Variants of a minibinder against an Hsp90 activator homologue

The target is Activator of Hsp90 ATPase homologue 1/2-like C-terminal domain-containing protein.

Target sequence: MYVVLDRIFRAPIEEVWSYFSRSPRLAQWIGEYTGTPSTGAVRFRMNQEGENAEWENVAILLCDAPHRLHVDVGRSLCALVMYVHLTEASGNTTVTFGQRMQSLSEEEANMGVGWDFYLDRLVAAHDDKTPPDWLEHYKTLCRELDHDLRAERLSAQQRR

Starting binder sequence: LKEKKYRVIVEHEGKEYAYSSDRLADAPAVRNDWKRFKKDHPEEGKGMTIFDFVLMLALEQAAQ

Structure prediction before any mutation:
């Protein structure tokens, strides 16, 4: 079972792919990696909040540049198996992001909200715009959602 | 947001089926809806996994 999110870029596929494949461009929106992907793994670190970032092993399950990247991120037995697929049509590139879900748990679904935010950061980085703010992103999602009780549990108001 | 926010894709007999929504909050709600369906429809829900439930949602959405 996969949860899937899409973004469309007015750009050639190679340009969009470089935001996944080149560490300096990846670092503009999510984090950086070291190592050589052709070995089957890299070391990755989130750079959004700085101090909390640990280097993680990322297994590269498939890399079919510039179309498909499949990775296993993190340390759980359930594995954070994710993919990015790029397709190009009529001068546009569609990024399709998918994450494997075991049970659609509340935690797994909240990861999808997190990836929705990071994909917006990718768009902002590509477009040379101010990155989105997490609190504003979260508030906007809460206003659009029918699950006020769940959104209220995640809100800053409950954390006081 | 004007477009679908997410899709839940399940594979059944070599085919992919998708349940989609324009609200990310509907993804966590699917699990609660599954539990409620099993409670409200014990004969149909007997032995139904969450994968079976998502497949049912996808097929119903496609029939609209």
């Amino acid at each position: 079972m996969y949860v899937v999110l899409d973004r469309i870029f007015r750009a050639p596929i190679e340009e969009v792919w470089s935001y996944f494949s080149r560490s300096p461009r990846l670092a503009q929106w999510i984090g950086e990696y070291t190592g050589t992907p052709s070995t089957g793994a890299v070391r990755f670190r989130m750079n959004q909040e700085g101090e909390n970032a640990e280097w993680e092993n990322v297994a590269i399950l498939l890399c079919d540049a510039p179309h498909r990247l499949h990775v296993d991120v993190g340390r759980s037995l359930c594995a954070l198996v994710m993919y990015v697929h790029l397709t190009e049509a009529s001068g546009n590139t569609t990024v399709t992001f998918g994450q494997r879900m075991q049970s659609l748990s509340e935690e797994e679904a909240n990861m999808g909200v997190g990836w929705d935010f990071y994909l917006d950061r990718l768009v902002a980085a590509h477009d040379d715009k101010t990155p989105p703010d997490w609190l504003e992103h979260y508030k906007t999602l809460c206003r659009e959602l029918d699950h006020d009780l769940r959104a209220e549990r995640l809100s800053a108001q409950q954390r006081r | 947001l004007k477009e679908k926010k997410y899709r839940v894709i399940v594979e059944h007999e070599g085919k992919e089926y998708a349940y989609s929504s324009d609200r990310l909050a509907d993804a966590p709600a699917v699990r609660n809806d599954w539990k409620r369906f099993k409670k409200d429809h014990p004969e149909e829900g007997k032995g139904m996994t969450i994968f079976d439930f998502v497949l049912m949602l996808a097929l119903e959405q496609a029939a609209q």

Every structure and binding effect described here is a computed prediction, and nothing has been measured.

Binder R7, on the first strand, pairs its backbone with target V4, rests against that residue and forms a salt bridge with target D6. With R7→W, is binding tightened or loosened?

Prediction: Loosened, by the look of it. The variant cannot be placed reliably on the target, so its contacts are unknown. A bulky ring may fit poorly beside the paired strands. The starting design remains the incumbent, the best so far.

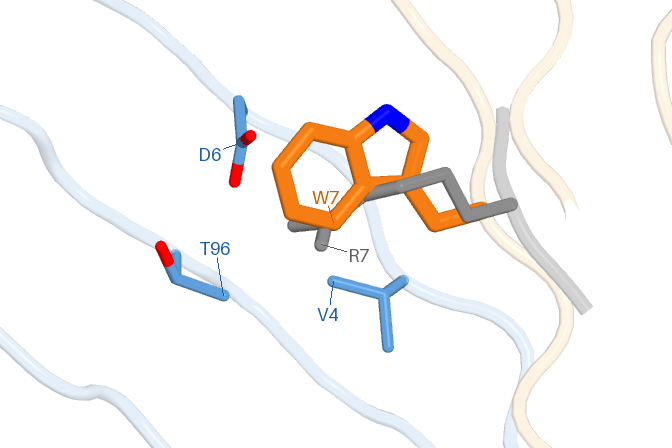
R7→W near target V4, D6 and T96, with the old side chain gray, the new one orange and target residues blue. Dashes in these pictures mark polar contacts in a single prediction; a bond that most other predictions lack is treated as absent in the text.

On the same strand, binder V8 touches target M1, while binder I9 pairs its backbone with target Y2 and leans on target V4. If V8→Y + I9→Y were the only difference from the incumbent, would binding remain the same?

Prediction: No, it would decrease. No dependable bound arrangement emerges. The tyrosines may crowd the strand pairing, though either could be responsible.

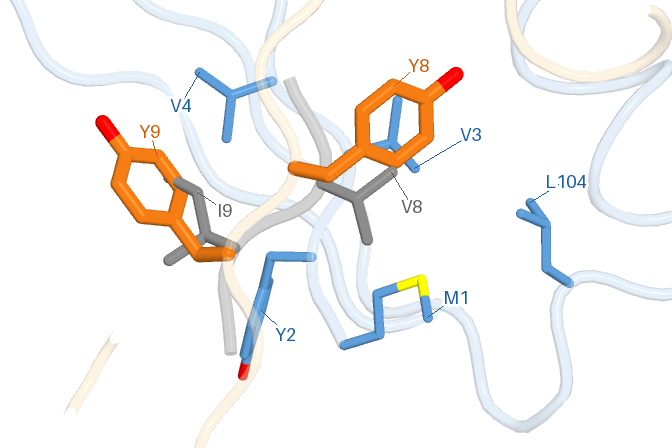
V8→Y + I9→Y beside target M1, Y2, V3, V4 and L104.

R7→A trims the binder side chain that reaches target V4 and D6 down to a methyl group. Is there any binding benefit?

Prediction: None, it is a liability. The binder's placement is again uncertain, so bulk cannot be the only hazard here. In this design, alanine may give up arginine's contacts while offering little support to a strand.

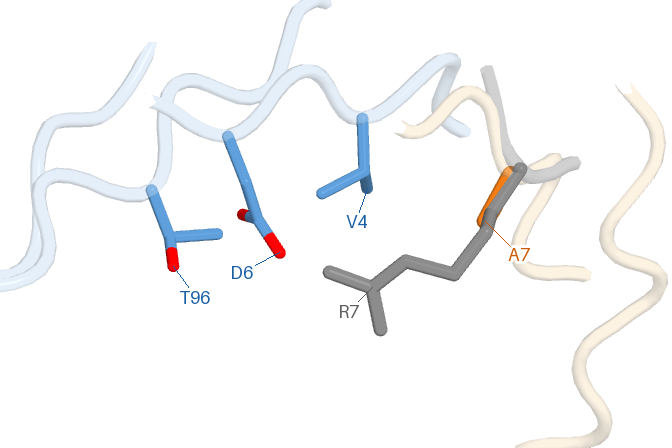
R7→A near target V4, D6 and T96.

Binder A25, in the first helix, sits against target L145. Does the A25→S variant represent an improvement in binding?

Prediction: No, binding is neither better nor worse, and the incumbent stays. Serine still meets target L145, and binder R31 gains contact with target L104. The site seems to accept either small side chain.

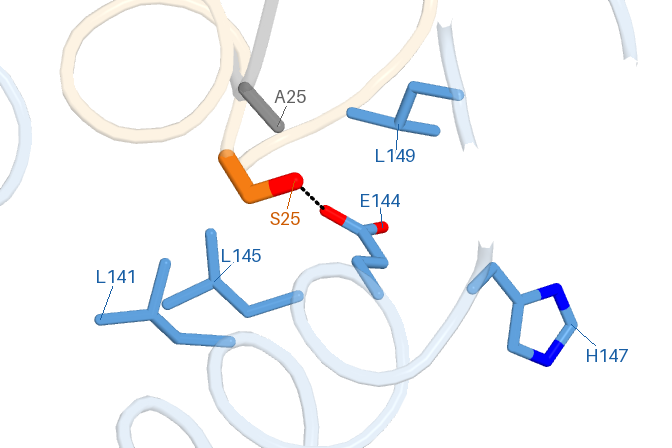
A25→S among target L141, E144, L145, H147 and L149.

Binder L24, in the first helix, lies against target V113, D116 and L141, and binder F51, in the second, touches target M1. Hypothetically, would L24→A + F51→E make binding worse or better?

Prediction: Neither, so the pair is not kept. Alanine only grazes target D116, while glutamate maintains the contact with target M1. The leucine's contacts may be worth little, or the two mutations may offset each other.

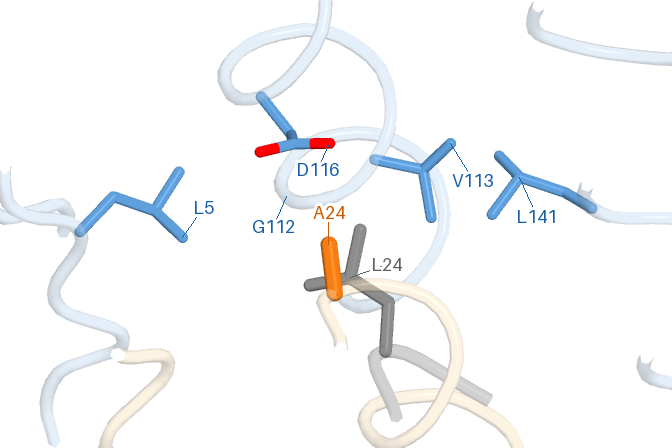
L24→A near target L5, G112, V113, D116 and L141.

Binder P28, in the first helix, touches target A109. How would you characterise the binding outcome of P28→F?

Prediction: Greatly improved binding, and this variant becomes the incumbent. Phenylalanine reaches both A109 and L145 of the target. Elsewhere, binder K4 gains a salt bridge with target D120 and lies against target R7, despite their like charges. The ring probably fills hydrophobic space between target helices, and removing proline may also steady the binder's helix.

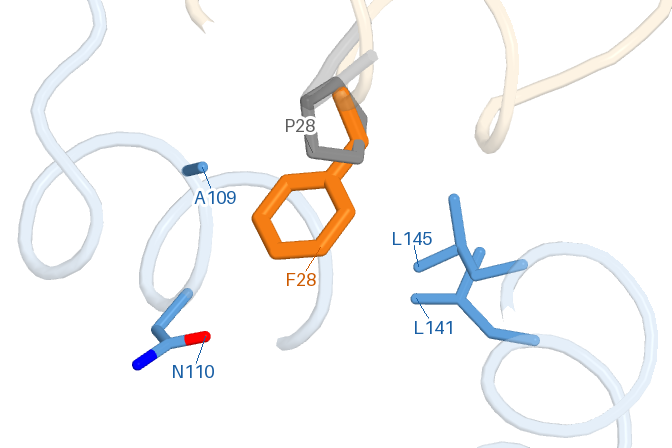
P28→F near target A109, N110, L141 and L145, with the old binder laid onto the new pose.

Binder R7 still engages target V4 and D6, and binder L24 rests on target V113 and D116. With R7→Y + L24→S, is binding tightened or loosened?

Prediction: Loosened a great deal, it appears. There is no trustworthy model of the bound variant. A ring at position 7 may disturb the strand, as suspected for tryptophan, and serine offers less hydrophobic surface than leucine, but their shares cannot be separated.

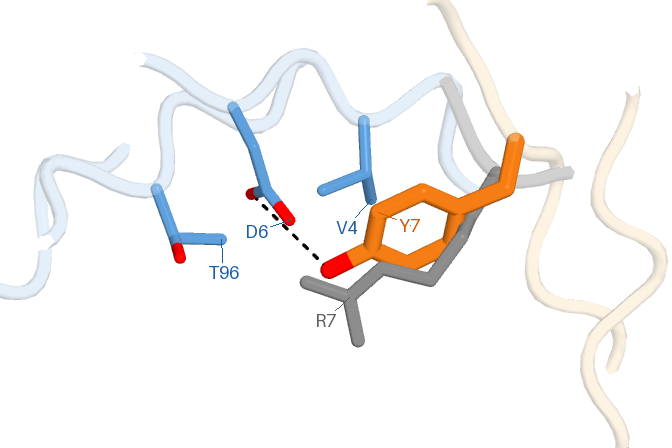
R7→Y near target V4, D6 and T96.

Binder F28 contacts target A109 and L145. If F28→K were the only change to the incumbent, would binding remain the same?

Prediction: No, it would decrease. Lysine touches target A109, V113, L141 and L145 and hydrogen bonds to target N110, while binder R31 loses contact with target L104. Reaching more neighbours probably fails to repay the cost of putting a charge in largely hydrophobic surroundings.

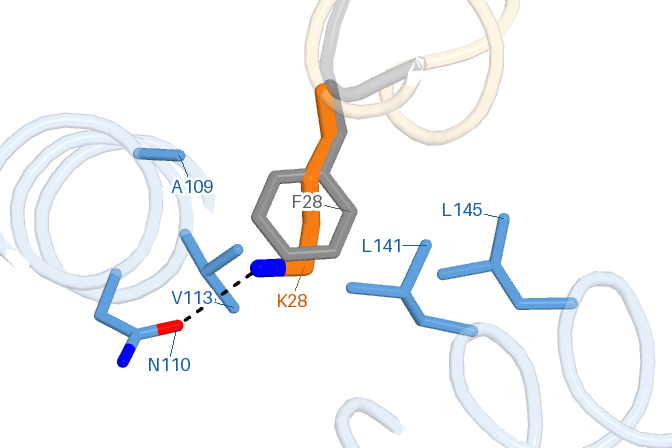
F28→K among target A109, N110, V113, L141 and L145.

Binder I9 pairs with target Y2 and touches target V4, and binder F28 meets target A109 and L145. Is there any binding benefit from I9→R + F28→H?

Prediction: None, the pair is a severe liability. Arginine keeps the backbone bond, lies along target Y2 and V4 and hydrogen bonds to target Y83. Histidine meets target A109, V113 and L145 and hydrogen bonds to target N110. Both mutations replace hydrophobic groups with polar ones, which may cost more to strip of water than the new bonds return. Neither is tested alone.

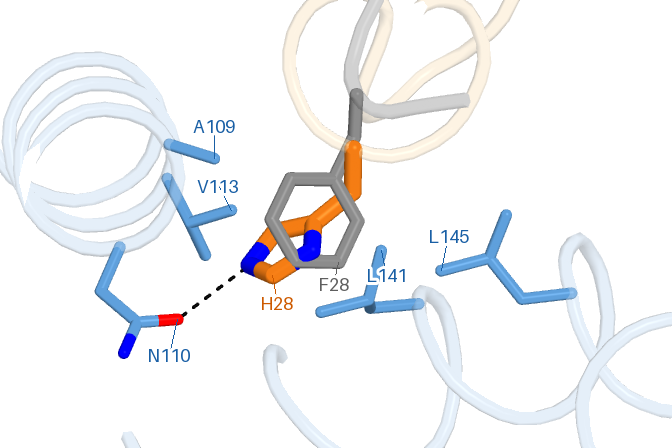
F28→H among target A109, N110, V113, L141 and L145.

Binder K5, on the first strand, lies against target D6 and shares a backbone hydrogen bond with it. Does the K5→L variant represent an improvement?

Prediction: Yes, an improvement, and it is carried forward. Leucine makes the same contacts, so they do not explain the gain. It may simply favor the strand conformation more than lysine does.

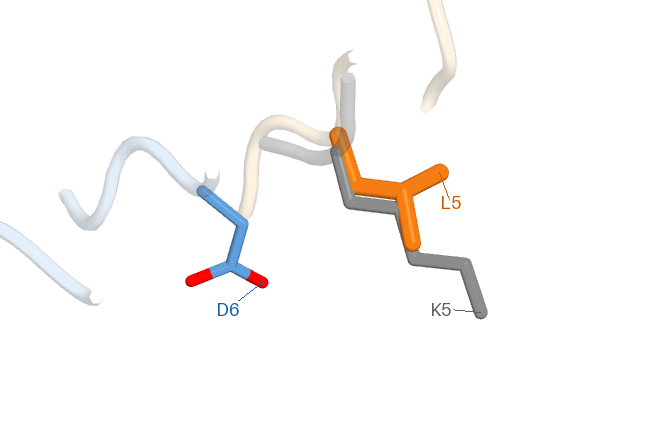
K5→L beside target D6.

Binder R7 and I9 pair with the backbones of target V4 and Y2 respectively. Both touch that valine, and the arginine bridges to target D6. Would R7→S + I9→V make binding worse or better?

Prediction: Better, giving a new incumbent. Both backbone bonds survive and binder V9 still touches target V4, although the salt bridge is gone. Binder V8 now reaches target L104, and binder F28 reaches target E108. Smaller side chains may let the binder settle more closely. Alanine's earlier failure could reflect its weaker strand preference or a design that lacked F28, L5 and V9.

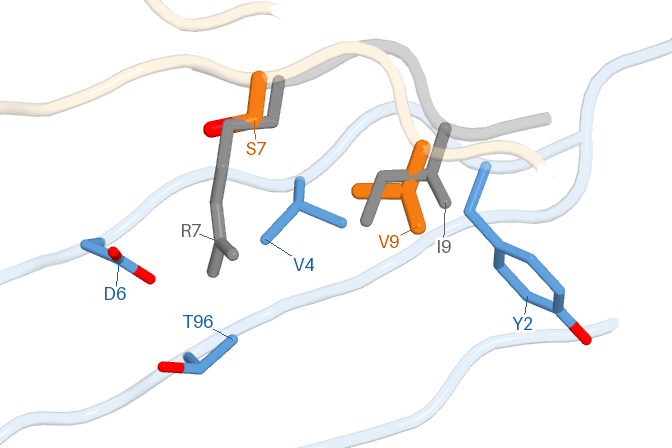
R7→S + I9→V beside target Y2, V4, D6 and T96.

Binder N32, in the first helix, only brushes target L149. How would you characterise the binding outcome of N32→D?

Prediction: Impaired binding. Aspartate finds no lasting partner, and binder L5, V9 and F28 lose their packing with target D6, V4 and E108 respectively. Binder D26 gains a salt bridge with target R150, while binder R23 comes against the like-charged target R153. The added negative charge may shift the binder away from its better fit.

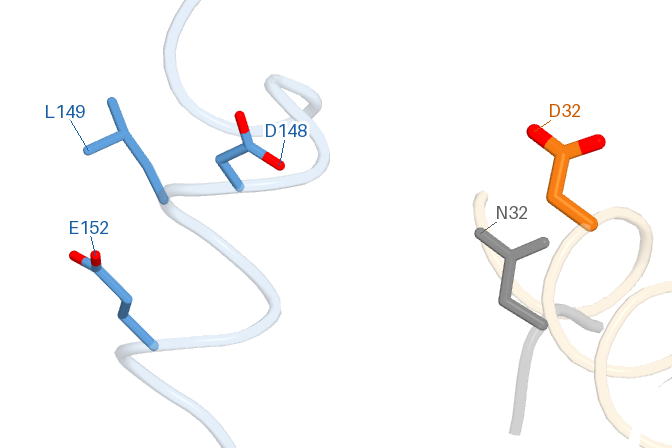
N32→D near target D148, L149 and E152.

Binder S7 holds target V4 through a backbone hydrogen bond alone. With S7→R, is binding tightened or loosened?

Prediction: Loosened, by the look of it. Arginine recovers its packing with target V4 and its salt bridge with target D6, but binder V8 loses target L104 and binder F28 loses target E108. This isolates serine as the better residue in the incumbent, and suggests that the fit elsewhere outweighs the salt bridge.

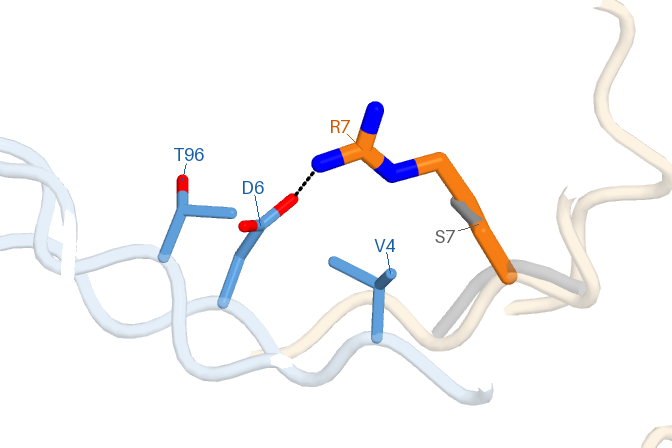
S7→R near target V4, D6 and T96.

Binder L5 pairs with and rests against target D6, and binder S7 pairs with target V4. If L5→K + S7→R were the only difference, would binding remain the same?

Prediction: No, it would decrease. Lysine keeps only the backbone bond. Arginine regains its old contacts, and binder V8 and F28 again let go of target L104 and E108. Since S7→R is harmful alone, it may account for much of the loss.

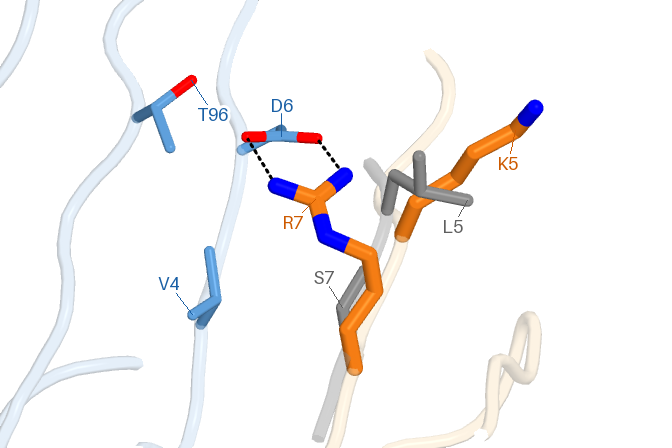
L5→K + S7→R near target V4, D6 and T96.

Binder A27, in the first helix, scarcely reaches target L104, and binder F51 touches target M1. Is there any binding benefit from A27→V + F51→E?

Prediction: Yes, a benefit is expected, and both mutations join the incumbent. Valine meets target V3 and glutamate stays against target M1, though binder L5 loses its packing with target D6. The new hydrophobic contact is a plausible cause, but neither mutation is tested alone, so the credit belongs to the pair.

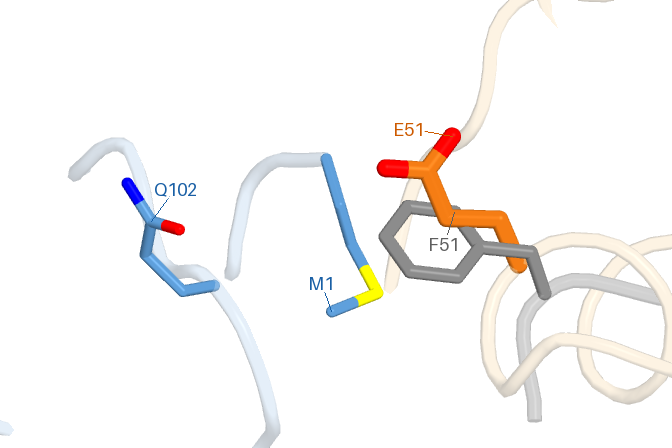
F51→E beside target M1 and Q102.

Binder Y6, on the first strand, lies against target L5 and D116 and hydrogen bonds to the latter. Binder R23, in a loop, just grazes target E144. Does the Y6→M + R23→N variant represent an improvement?

Prediction: No, a large regression. Methionine retains only target L5, while asparagine hydrogen bonds to target E144 and touches target R153. New salt bridges link binder K4 to target D116 and binder D26 and D33 to target R150. However, binder V27 and F28 both lose target V3, and F28 also loses target M101. The polar gains seem a poor trade for the tyrosine's bond and the hydrophobic packing, though either mutation could drive the change.

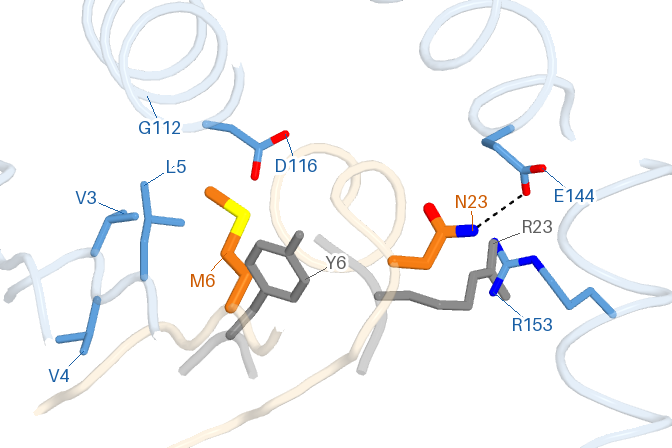
Y6→M + R23→N with target V3, L5, D116, E144 and R153.

Binder K4 forms a salt bridge with target D120 while lying against the like-charged target R7. Binder K39, in the first helix, has no lasting target contact. Hypothetically, would K4→D + K39→Y make binding worse or better?

Prediction: Much worse. Aspartate bridges to target R7 but now sits near the negative target D120. Tyrosine only skims target R160, binder I50 gains target M1, and binder F28 loses target E108. Complementing target D120 may matter more than complementing target R7, although an effect of the tyrosine cannot be excluded.

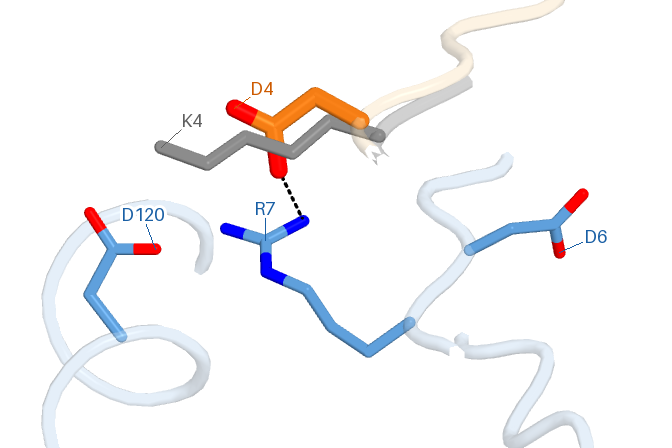
K4→D near target D6, R7 and D120.

The best variant overall carries K5→L + R7→S + I9→V + A27→V + P28→F + F51→E. It is predicted to bind far better than the start, and its interface is modelled with confidence.

Final binder sequence: LKEKLYSVVVEHEGKEYAYSSDRLADVFAVRNDWKRFKKDHPEEGKGMTIEDFVLMLALEQAAQ

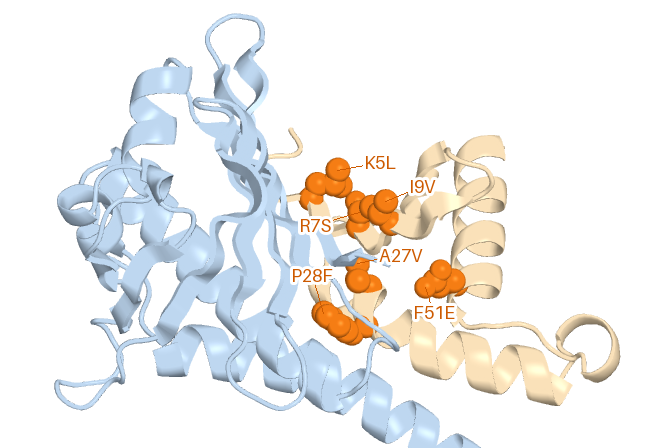
The whole final complex, with the target pale blue, the binder pale orange and side chains that differ from the start as orange spheres.

The predictions favor a binder strand whose positions 5, 7 and 9 pair with the backbones of target D6, V4 and Y2. Leucine, serine and valine are the best combination tried there. Nearby, the best variant retains binder K4 for target D120, binder Y6 for target L5 and D116, and valines at 8 and 10 against target M1.

On the first helix, the clearest preference is for phenylalanine at 28, which in the final model nestles among target V3, M101, L104, E108, A109 and G112. Valine at 27 is favored together with glutamate at 51 on the second helix, and position 25 accepts alanine or serine.

The predictions argue against proline or lysine at binder position 28, aspartate at 32, and tryptophan or alanine at 7. On the less direct evidence of paired mutations, they also discourage tyrosine at 7 through 9, arginine at 9, histidine at 28, aspartate at 4 and methionine at 6. Above all, they favor preserving strand pairing and hydrophobic fit over adding salt bridges or side-chain hydrogen bonds at their expense.